# Tuning a nanobody against homeobox protein HD-8

The target, HD-8 from Nosematidae: MDEKEYDTVIGLLKLKSMNKSQTPHVKSKKTLKQKRILERVFQITSYPSSITQQDISIILNIPQRSVQIWFQNARHKLKNRTNKDELLDDNNEIPPSVLFKLVNDNKI

The starting nanobody: QVQLVESGGGLVQPGRSLRLSCAASGYDVSIATMAWYRQAPGKQRELVASISYRGGTNYADSVKGRFTISRDNGKNTVYLQMNSLKPEDTAVYYCNVLRTDYWGQGTQVTVSS

Folding the sequences together gives this model.
Amino acid sequence: MDEKEYDTVIGLLKLKSMNKSQTPHVKSKKTLKQKRILERVFQITSYPSSITQQDISIILNIPQRSVQIWFQNARHKLKNRTNKDELLDDNNEIPPSVLFKLVNDNKI
Amino acid sequence: QVQLVESGGGLVQPGRSLRLSCAASGYDVSIATMAWYRQAPGKQRELVASISYRGGTNYADSVKGRFTISRDNGKNTVYLQMNSLKPEDTAVYYCNVLRTDYWGQGTQVTVSS
Repeated sequence: MDEKEYDTVIGLLKLKSMNKSQTPHVKSKKTLKQKRILERVFQITSYPSSITQQDISIILNIPQRSVQIWFQNARHKLKNRTNKDELLDDNNEIPPSVLFKLVNDNKI
Repeated sequence: QVQLVESGGGLVQPGRSLRLSCAASGYDVSIATMAWYRQAPGKQRELVASISYRGGTNYADSVKGRFTISRDNGKNTVYLQMNSLKPEDTAVYYCNVLRTDYWGQGTQVTVSS
């Protein structure tokens, strides 16, 4: 599947999500796979863009607010280290193709 | 199991060059931010260089223009080319997946007359 096909898939999923009634008071535990994927994204960037957070929310079926809080908590945990930790990210927007690769890669 | 194995360290004279290698297994370096750190005796470990999955690089001011980080995705390996070495570059150099606890064992670089 090429880059355009991934962008189309994520776009269709976003439209499908908009047609459903939202239930903002529903909280769900993250599965081990969801946690691993979030950790893999954190290894790429600690400050994913709002677009990337929305893509993560759709792909993982996690409320976008919960994605945002997860990254806030992960950054806070990192700041508790004694060493200076530089956030050396020149790209906080992750293409959907990379996000889908992380979902499909069971060896990482 | 993630394993990072550094090699290429040694004893060299000032002004010489070394190339460090970090061979990874159990982890795909092509979709990660990989980093080199170093720790001199009695000092805190410091970030030397990093390379993002898209190839963007960053360097500590003390090594800019002398060190080059690179990656060979086909070999799942990250390199640190260290030119114009100085005695202050003497340290154990560690390979790391940035923002994780995945570290190599380290390789000693000693720059001395």

The site spans helices and loops, including the target's R40 to S46, L78, and a stretch from R81 to L102. The nanobody approaches it with all three CDR loops. Residues are numbered sequentially along each chain, without an antibody numbering scheme.

All structures and outcomes here come from computational predictions of the interface, and none is measured.

## Round 1

Problem: Do D28T and V97I favour predicted binding or disfavour it?

Solution: Neither, it seems, so both are dropped. In CDR1, T28 replaces a like-charge encounter with the target's D105 with a hydrogen bond. In CDR3, I97 sits more snugly against target Q43. However, binder Y27 loses its hold on Q43, which may cancel the gains.

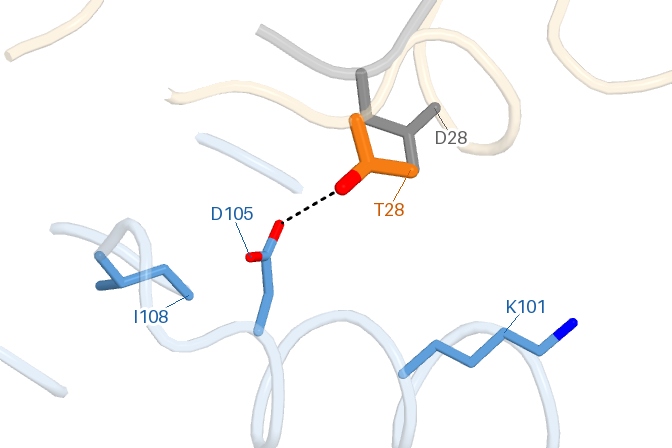
D28T near target K101, D105 and I108, with the old side chain gray, the new one orange and target residues blue. Throughout, dashed lines are the polar contacts of just the one model drawn; the text counts only contacts that most of the models share.

## Round 2

Problem: Is the target predicted to be bound less tightly after A32P and S52N?

Solution: No, more tightly, making this the running best. P32 rests against target Q43, which alanine did not steadily reach, and may stiffen CDR1. Position 52, in CDR2, has no lasting contact before or after. Elsewhere, binder V2 and Y27 meet target I108, and binder I31 meets target I44.

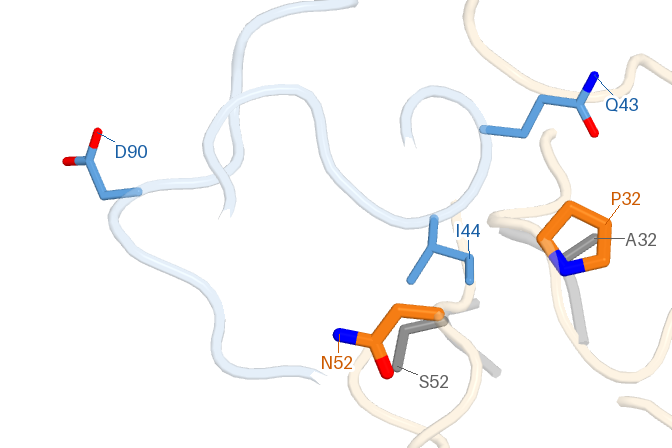
A32P and S52N with target Q43, I44 and D90.

## Round 3

Problem: Would Y27N and I31N be worth keeping for predicted binding?

Solution: No, it declines sharply, and the nanobody cannot be placed reliably. In the running best, Y27 hydrogen-bonds to target Q43, while I31 lies against target I44, V98 and K101. Small, polar asparagine probably suits that largely greasy patch badly.

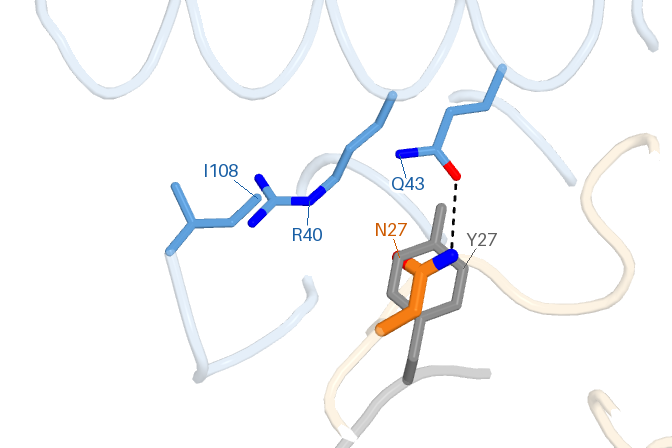
Y27N with target R40, Q43 and I108.

## Round 4

Problem: How do I31V and D101W look for predicted binding?

Solution: Poor; it deteriorates. V31 trades target V98 for L102. In CDR3, W101 leans on target L78 and R81, where aspartate only grazed R81. Binder D28 gains a salt bridge to target K101, but binder V2, P32 and L98 lose contacts, perhaps outweighing the additions.

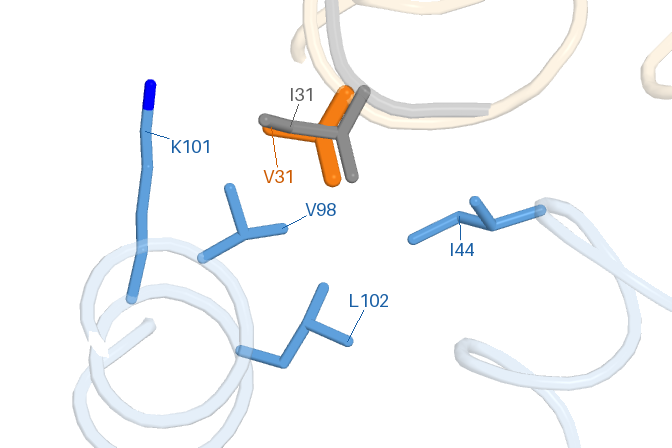
I31V with target I44, V98, K101 and L102.

## Round 5

Problem: Do G26D and R99L help modelled binding or hurt it?

Solution: They hurt it badly, leaving no trustworthy pose. G26 only brushes target I108, but CDR3's R99 hydrogen-bonds to the target backbone at F42, Q43, I44 and E86 and forms a salt bridge with D89. Leucine's side chain can do neither, making it the likelier culprit.

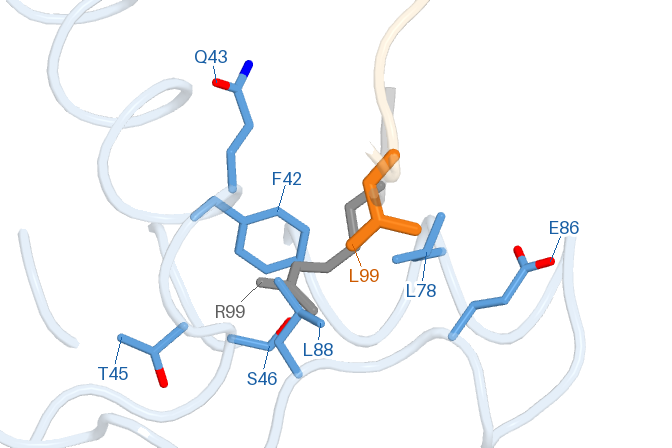
R99L with target F42, Q43, T45, S46, L78 and E86.

## Round 6

Problem: Should we expect a looser grip after I31W and P32R?

Solution: Yes, much looser, and no convincing complex emerges. Tryptophan may crowd the target's I44 and V98, where I31 fits. Arginine replaces the compact proline beside target Q43 with a long, flexible, charged chain.

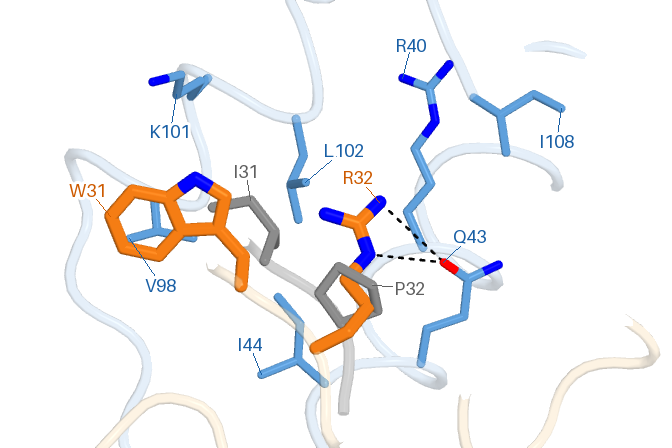
I31W and P32R with target Q43, I44, V98, K101 and L102.

## Round 7

Problem: Would Y53G and L98H be worth adopting for computed binding?

Solution: No, it falls steeply, and the pose becomes uncertain. CDR2's Y53 covers the target's hydrophobic I44, P95 and V98, which glycine would presumably leave bare. Histidine also puts a polar ring where binder L98 meets target E86.

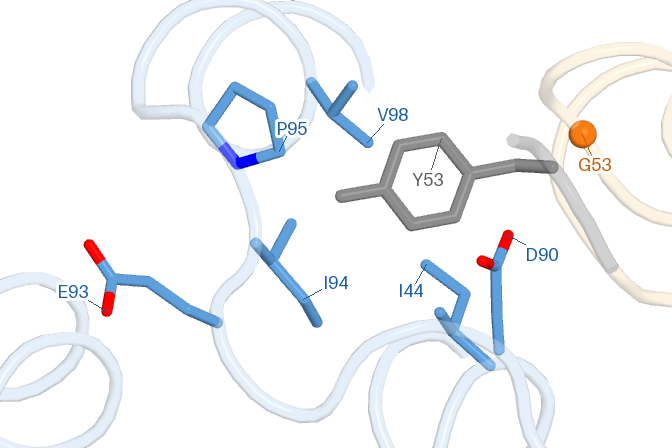
Y53G with target I44, I94, P95 and V98.

## Round 8

Problem: What is the binding forecast for V97Q and T100L?

Solution: Very poor, with no dependable placement. Binder V97 and T100 both nestle against target Q43. Each is small and branches close to the backbone, so longer replacements may not fit these CDR3 positions.

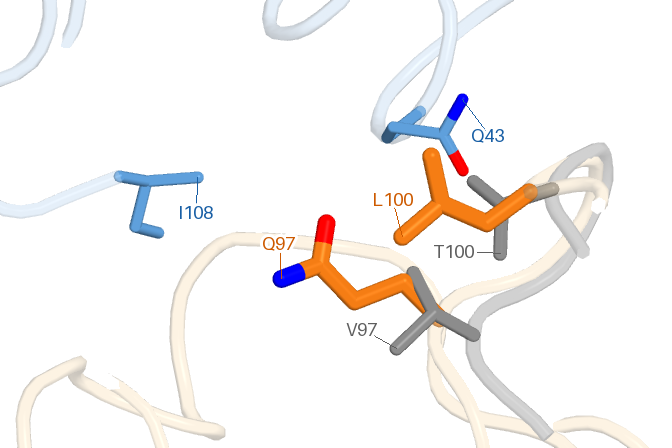
V97Q and T100L with target Q43 and I108.

## Round 9

Problem: Do Y53I and R99Y favour predicted binding or disfavour it?

Solution: They strongly disfavour it, and no binding mode is credible. Isoleucine stays hydrophobic but lacks Y53's broad ring over target I44, P95 and V98. Tyrosine at 99 has neither arginine's charge nor its fan of hydrogen-bond donors.

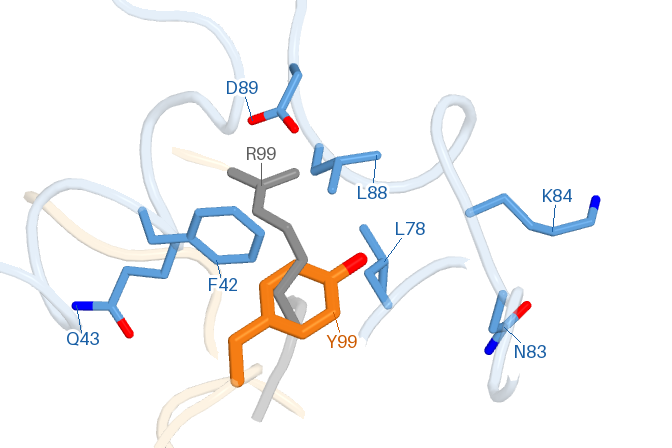
R99Y with target F42, Q43, L78, L88 and D89.

## Round 10

Problem: Is the modelled hold on the target weaker after Y27T and I31L?

Solution: No, stronger, and both join the running best. T27 gives up tyrosine's contacts with target Q43 and I108. L31 shifts from target I44, V98 and K101 to L102. Leucine against leucine is a natural match, but the contacts, mostly losses, do not explain the gain.

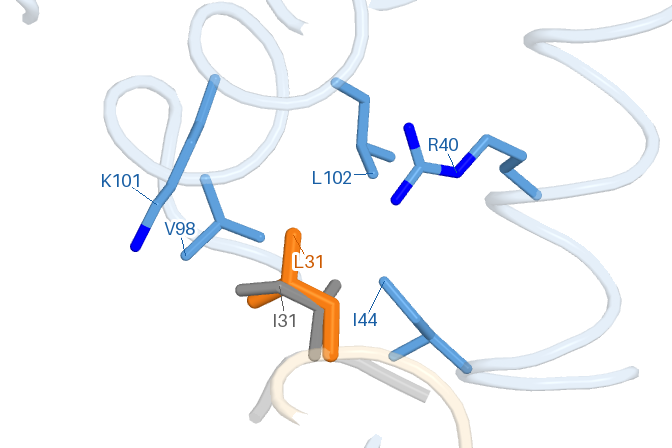
I31L with target I44, V98, K101 and L102.

## Round 11

Problem: Do T33N and T100H earn a place on predicted binding?

Solution: No, it drops a long way. N33 keeps threonine's backbone hydrogen bond with target Q43 and adds a bond to I44's backbone. H100 stays against Q43 and now hydrogen-bonds to it. Yet binder R99 loses its bond to Q43's backbone, and binder L47 and L98 slip off target D85 and E86. The new bonds may come at the expense of better ones.

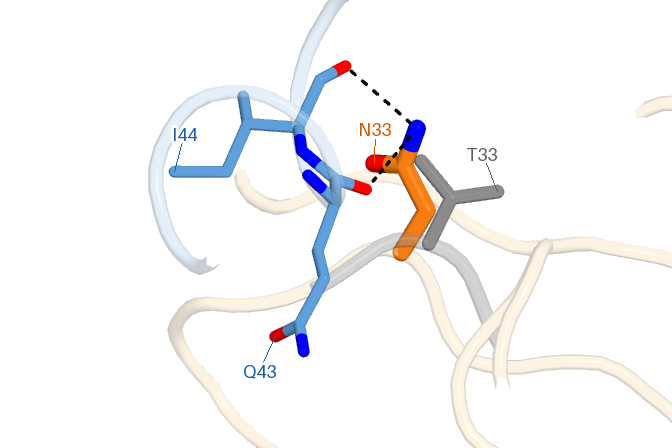
T33N with target Q43 and I44.

## Round 12

Problem: How do L31W and R99K look for computed binding?

Solution: Very poor. W31 spreads from target L102 onto V98 and K101. K99 keeps the salt bridge to target D89 and gains a hydrogen bond to S46, but of arginine's bonds to the backbone only that to F42 survives. Charge alone seems insufficient here, though tryptophan's bulk may contribute.

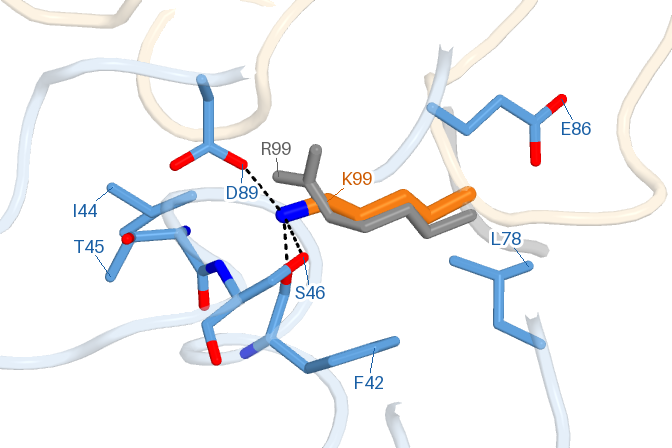
R99K with target F42, I44, S46, E86 and D89.

## Round 13

Problem: Do P32K and Y102E raise expected binding or lower it?

Solution: They lower it greatly. K32 still touches target Q43, and binder position 102 loses only a faint contact with that residue. The contacts say little about why, though losing proline's rigidity could matter.

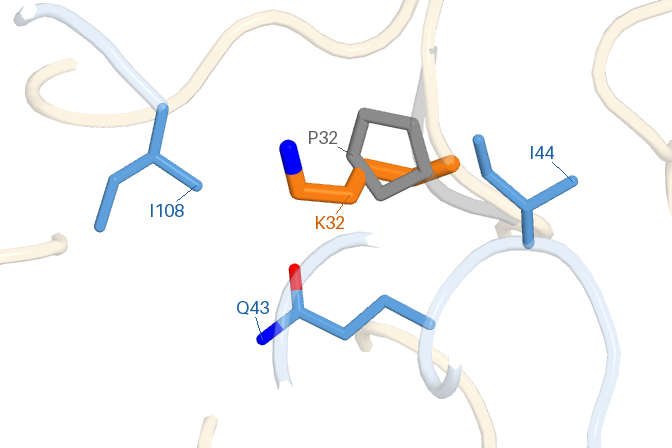
P32K with target Q43, I44 and I108.

## Round 14

Problem: Is the target predicted to be held less tightly after L31V and N52Q?

Solution: Yes, less tightly. The shorter V31 touches target I44 instead of L102. In the running best, N52 now hydrogen-bonds to target D90 and lies against N91, whereas the longer Q52 only skims them. A new salt bridge from binder D28 to target K101 apparently cannot compensate.

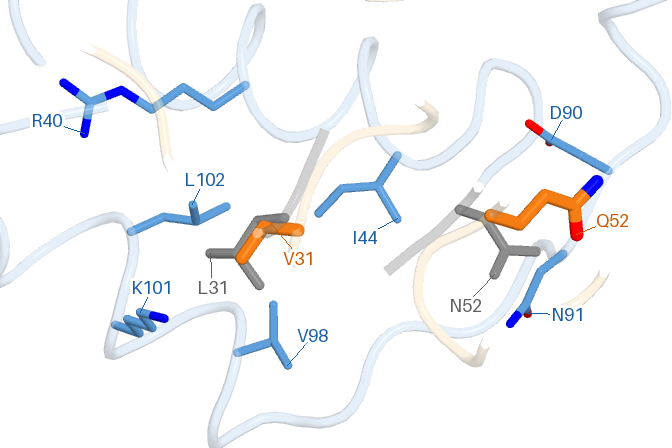
L31V and N52Q with target I44, D90, N91 and L102.

## Round 15

Problem: Would R99K and D101H be worth keeping for modelled binding?

Solution: No, it declines heavily. K99 again retains only F42 among arginine's backbone partners on the target, and this time misses D89 too. H101 abandons binder D101's salt bridge with target R81. Losing both charge pairs probably compounds the damage.

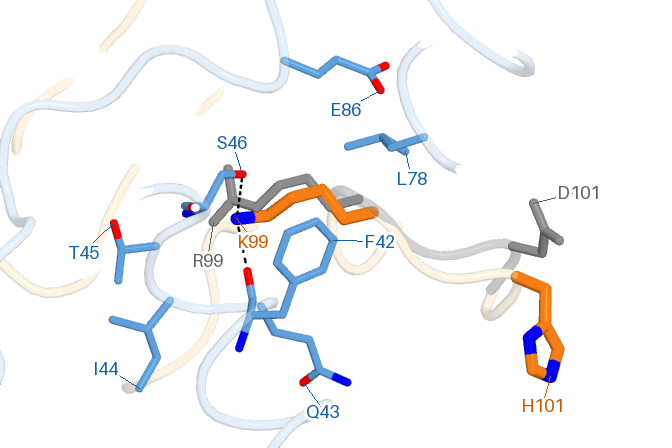
R99K and D101H with target F42, Q43, I44, S46 and E86.

## Round 16

Problem: How do T27Q and L98A look for predicted binding?

Solution: Promising: it improves, and both enter the running best. Q27 reaches target R40 and hydrogen-bonds to Q43, where threonine made no regular contact. A98 meets target L88 instead of E86, which binder R99 also releases. In the framework, Y37 gains a hydrogen bond to target D85, and L47 meets target L87 and L88. The smaller alanine may let this target loop settle closer.

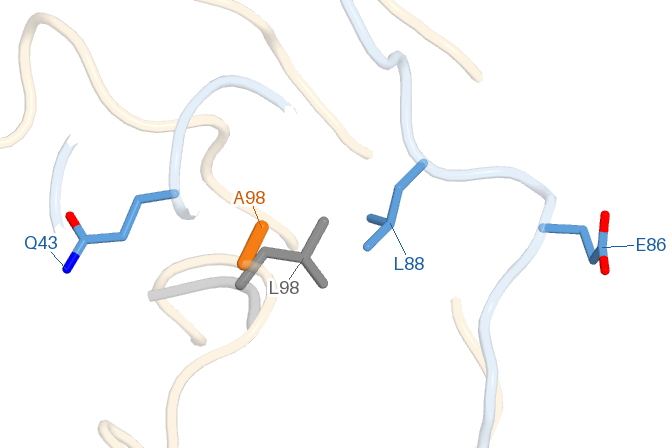
L98A with target Q43, E86 and L88.

## Round 17

Problem: Do N52G and T100I favour computed binding or disfavour it?

Solution: They disfavour it. Glycine forfeits N52's hydrogen bond, by now made to target D89. I100 touches target Q43 as threonine did. Binder R99 regains a salt bridge with D89, but framework Y37 and L47 lose contacts at target D85 and L88, suggesting a looser hold on that loop.

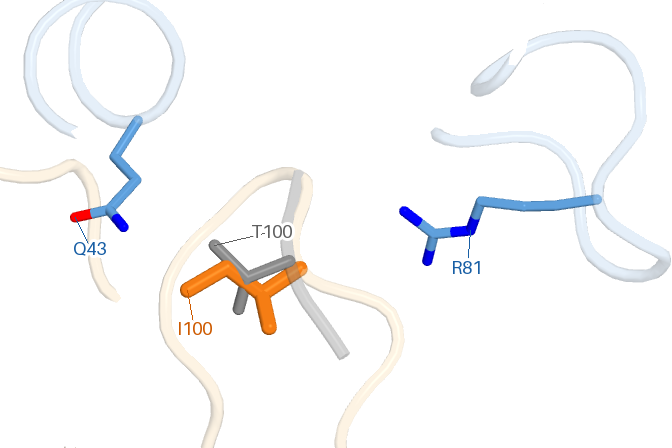
T100I with target Q43 and R81.

## Round 18

Problem: Is weaker binding expected after R99L and T100S?

Solution: Yes, far weaker. L99 still touches target F42 and L78 but makes none of arginine's hydrogen bonds, and S100 hardly reaches target Q43. The nanobody shifts, and its framework loses contacts at target D85 and L88. Greasy contact alone appears unable to anchor CDR3.

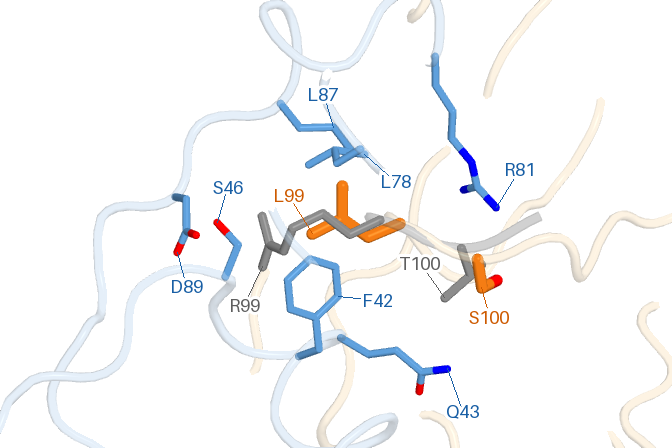
R99L and T100S with target F42, Q43, S46, L78 and R81.

## What this target wants

The overall best comes from round 16 and carries Y27Q, I31L, A32P, S52N and L98A. It is predicted to bind far better than the start, with a confidently modelled interface.

Its sequence: QVQLVESGGGLVQPGRSLRLSCAASGQDVSLPTMAWYRQAPGKQRELVASINYRGGTNYADSVKGRFTISRDNGKNTVYLQMNSLKPEDTAVYYCNVARTDYWGQGTQVTVSS

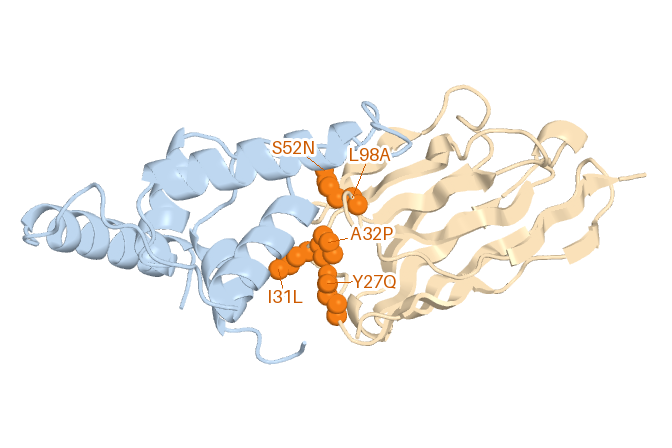
The final complex, with the target pale blue, the nanobody pale orange and side chains that differ from the start as orange spheres.

Mutations always come in pairs here, so preferences at single positions are inferences. The predictions most consistently favour arginine at binder position 99, bonding to the target backbone from F42 to I44. Every design replacing it, even with lysine, fares far worse.

Around target Q43, they favour the binder's hydrogen-bonding Q27, rigid P32, and compact T33, V97 and T100. The target's hydrophobic I44, V98 and L102 suit an aromatic Y53 and a medium-sized L31 on the binder.

Along the target's D85 to D89 loop, they favour a small A98, a polar N52, and framework Y37 and L47. An acidic binder D101 complements target R81.

They argue against asparagine, valine or tryptophan at binder position 31, long basic side chains at 32, removing the ring at 53, and replacing T100. Extra contacts seem a poor bargain when they disturb R99 or the hold on the target's loop.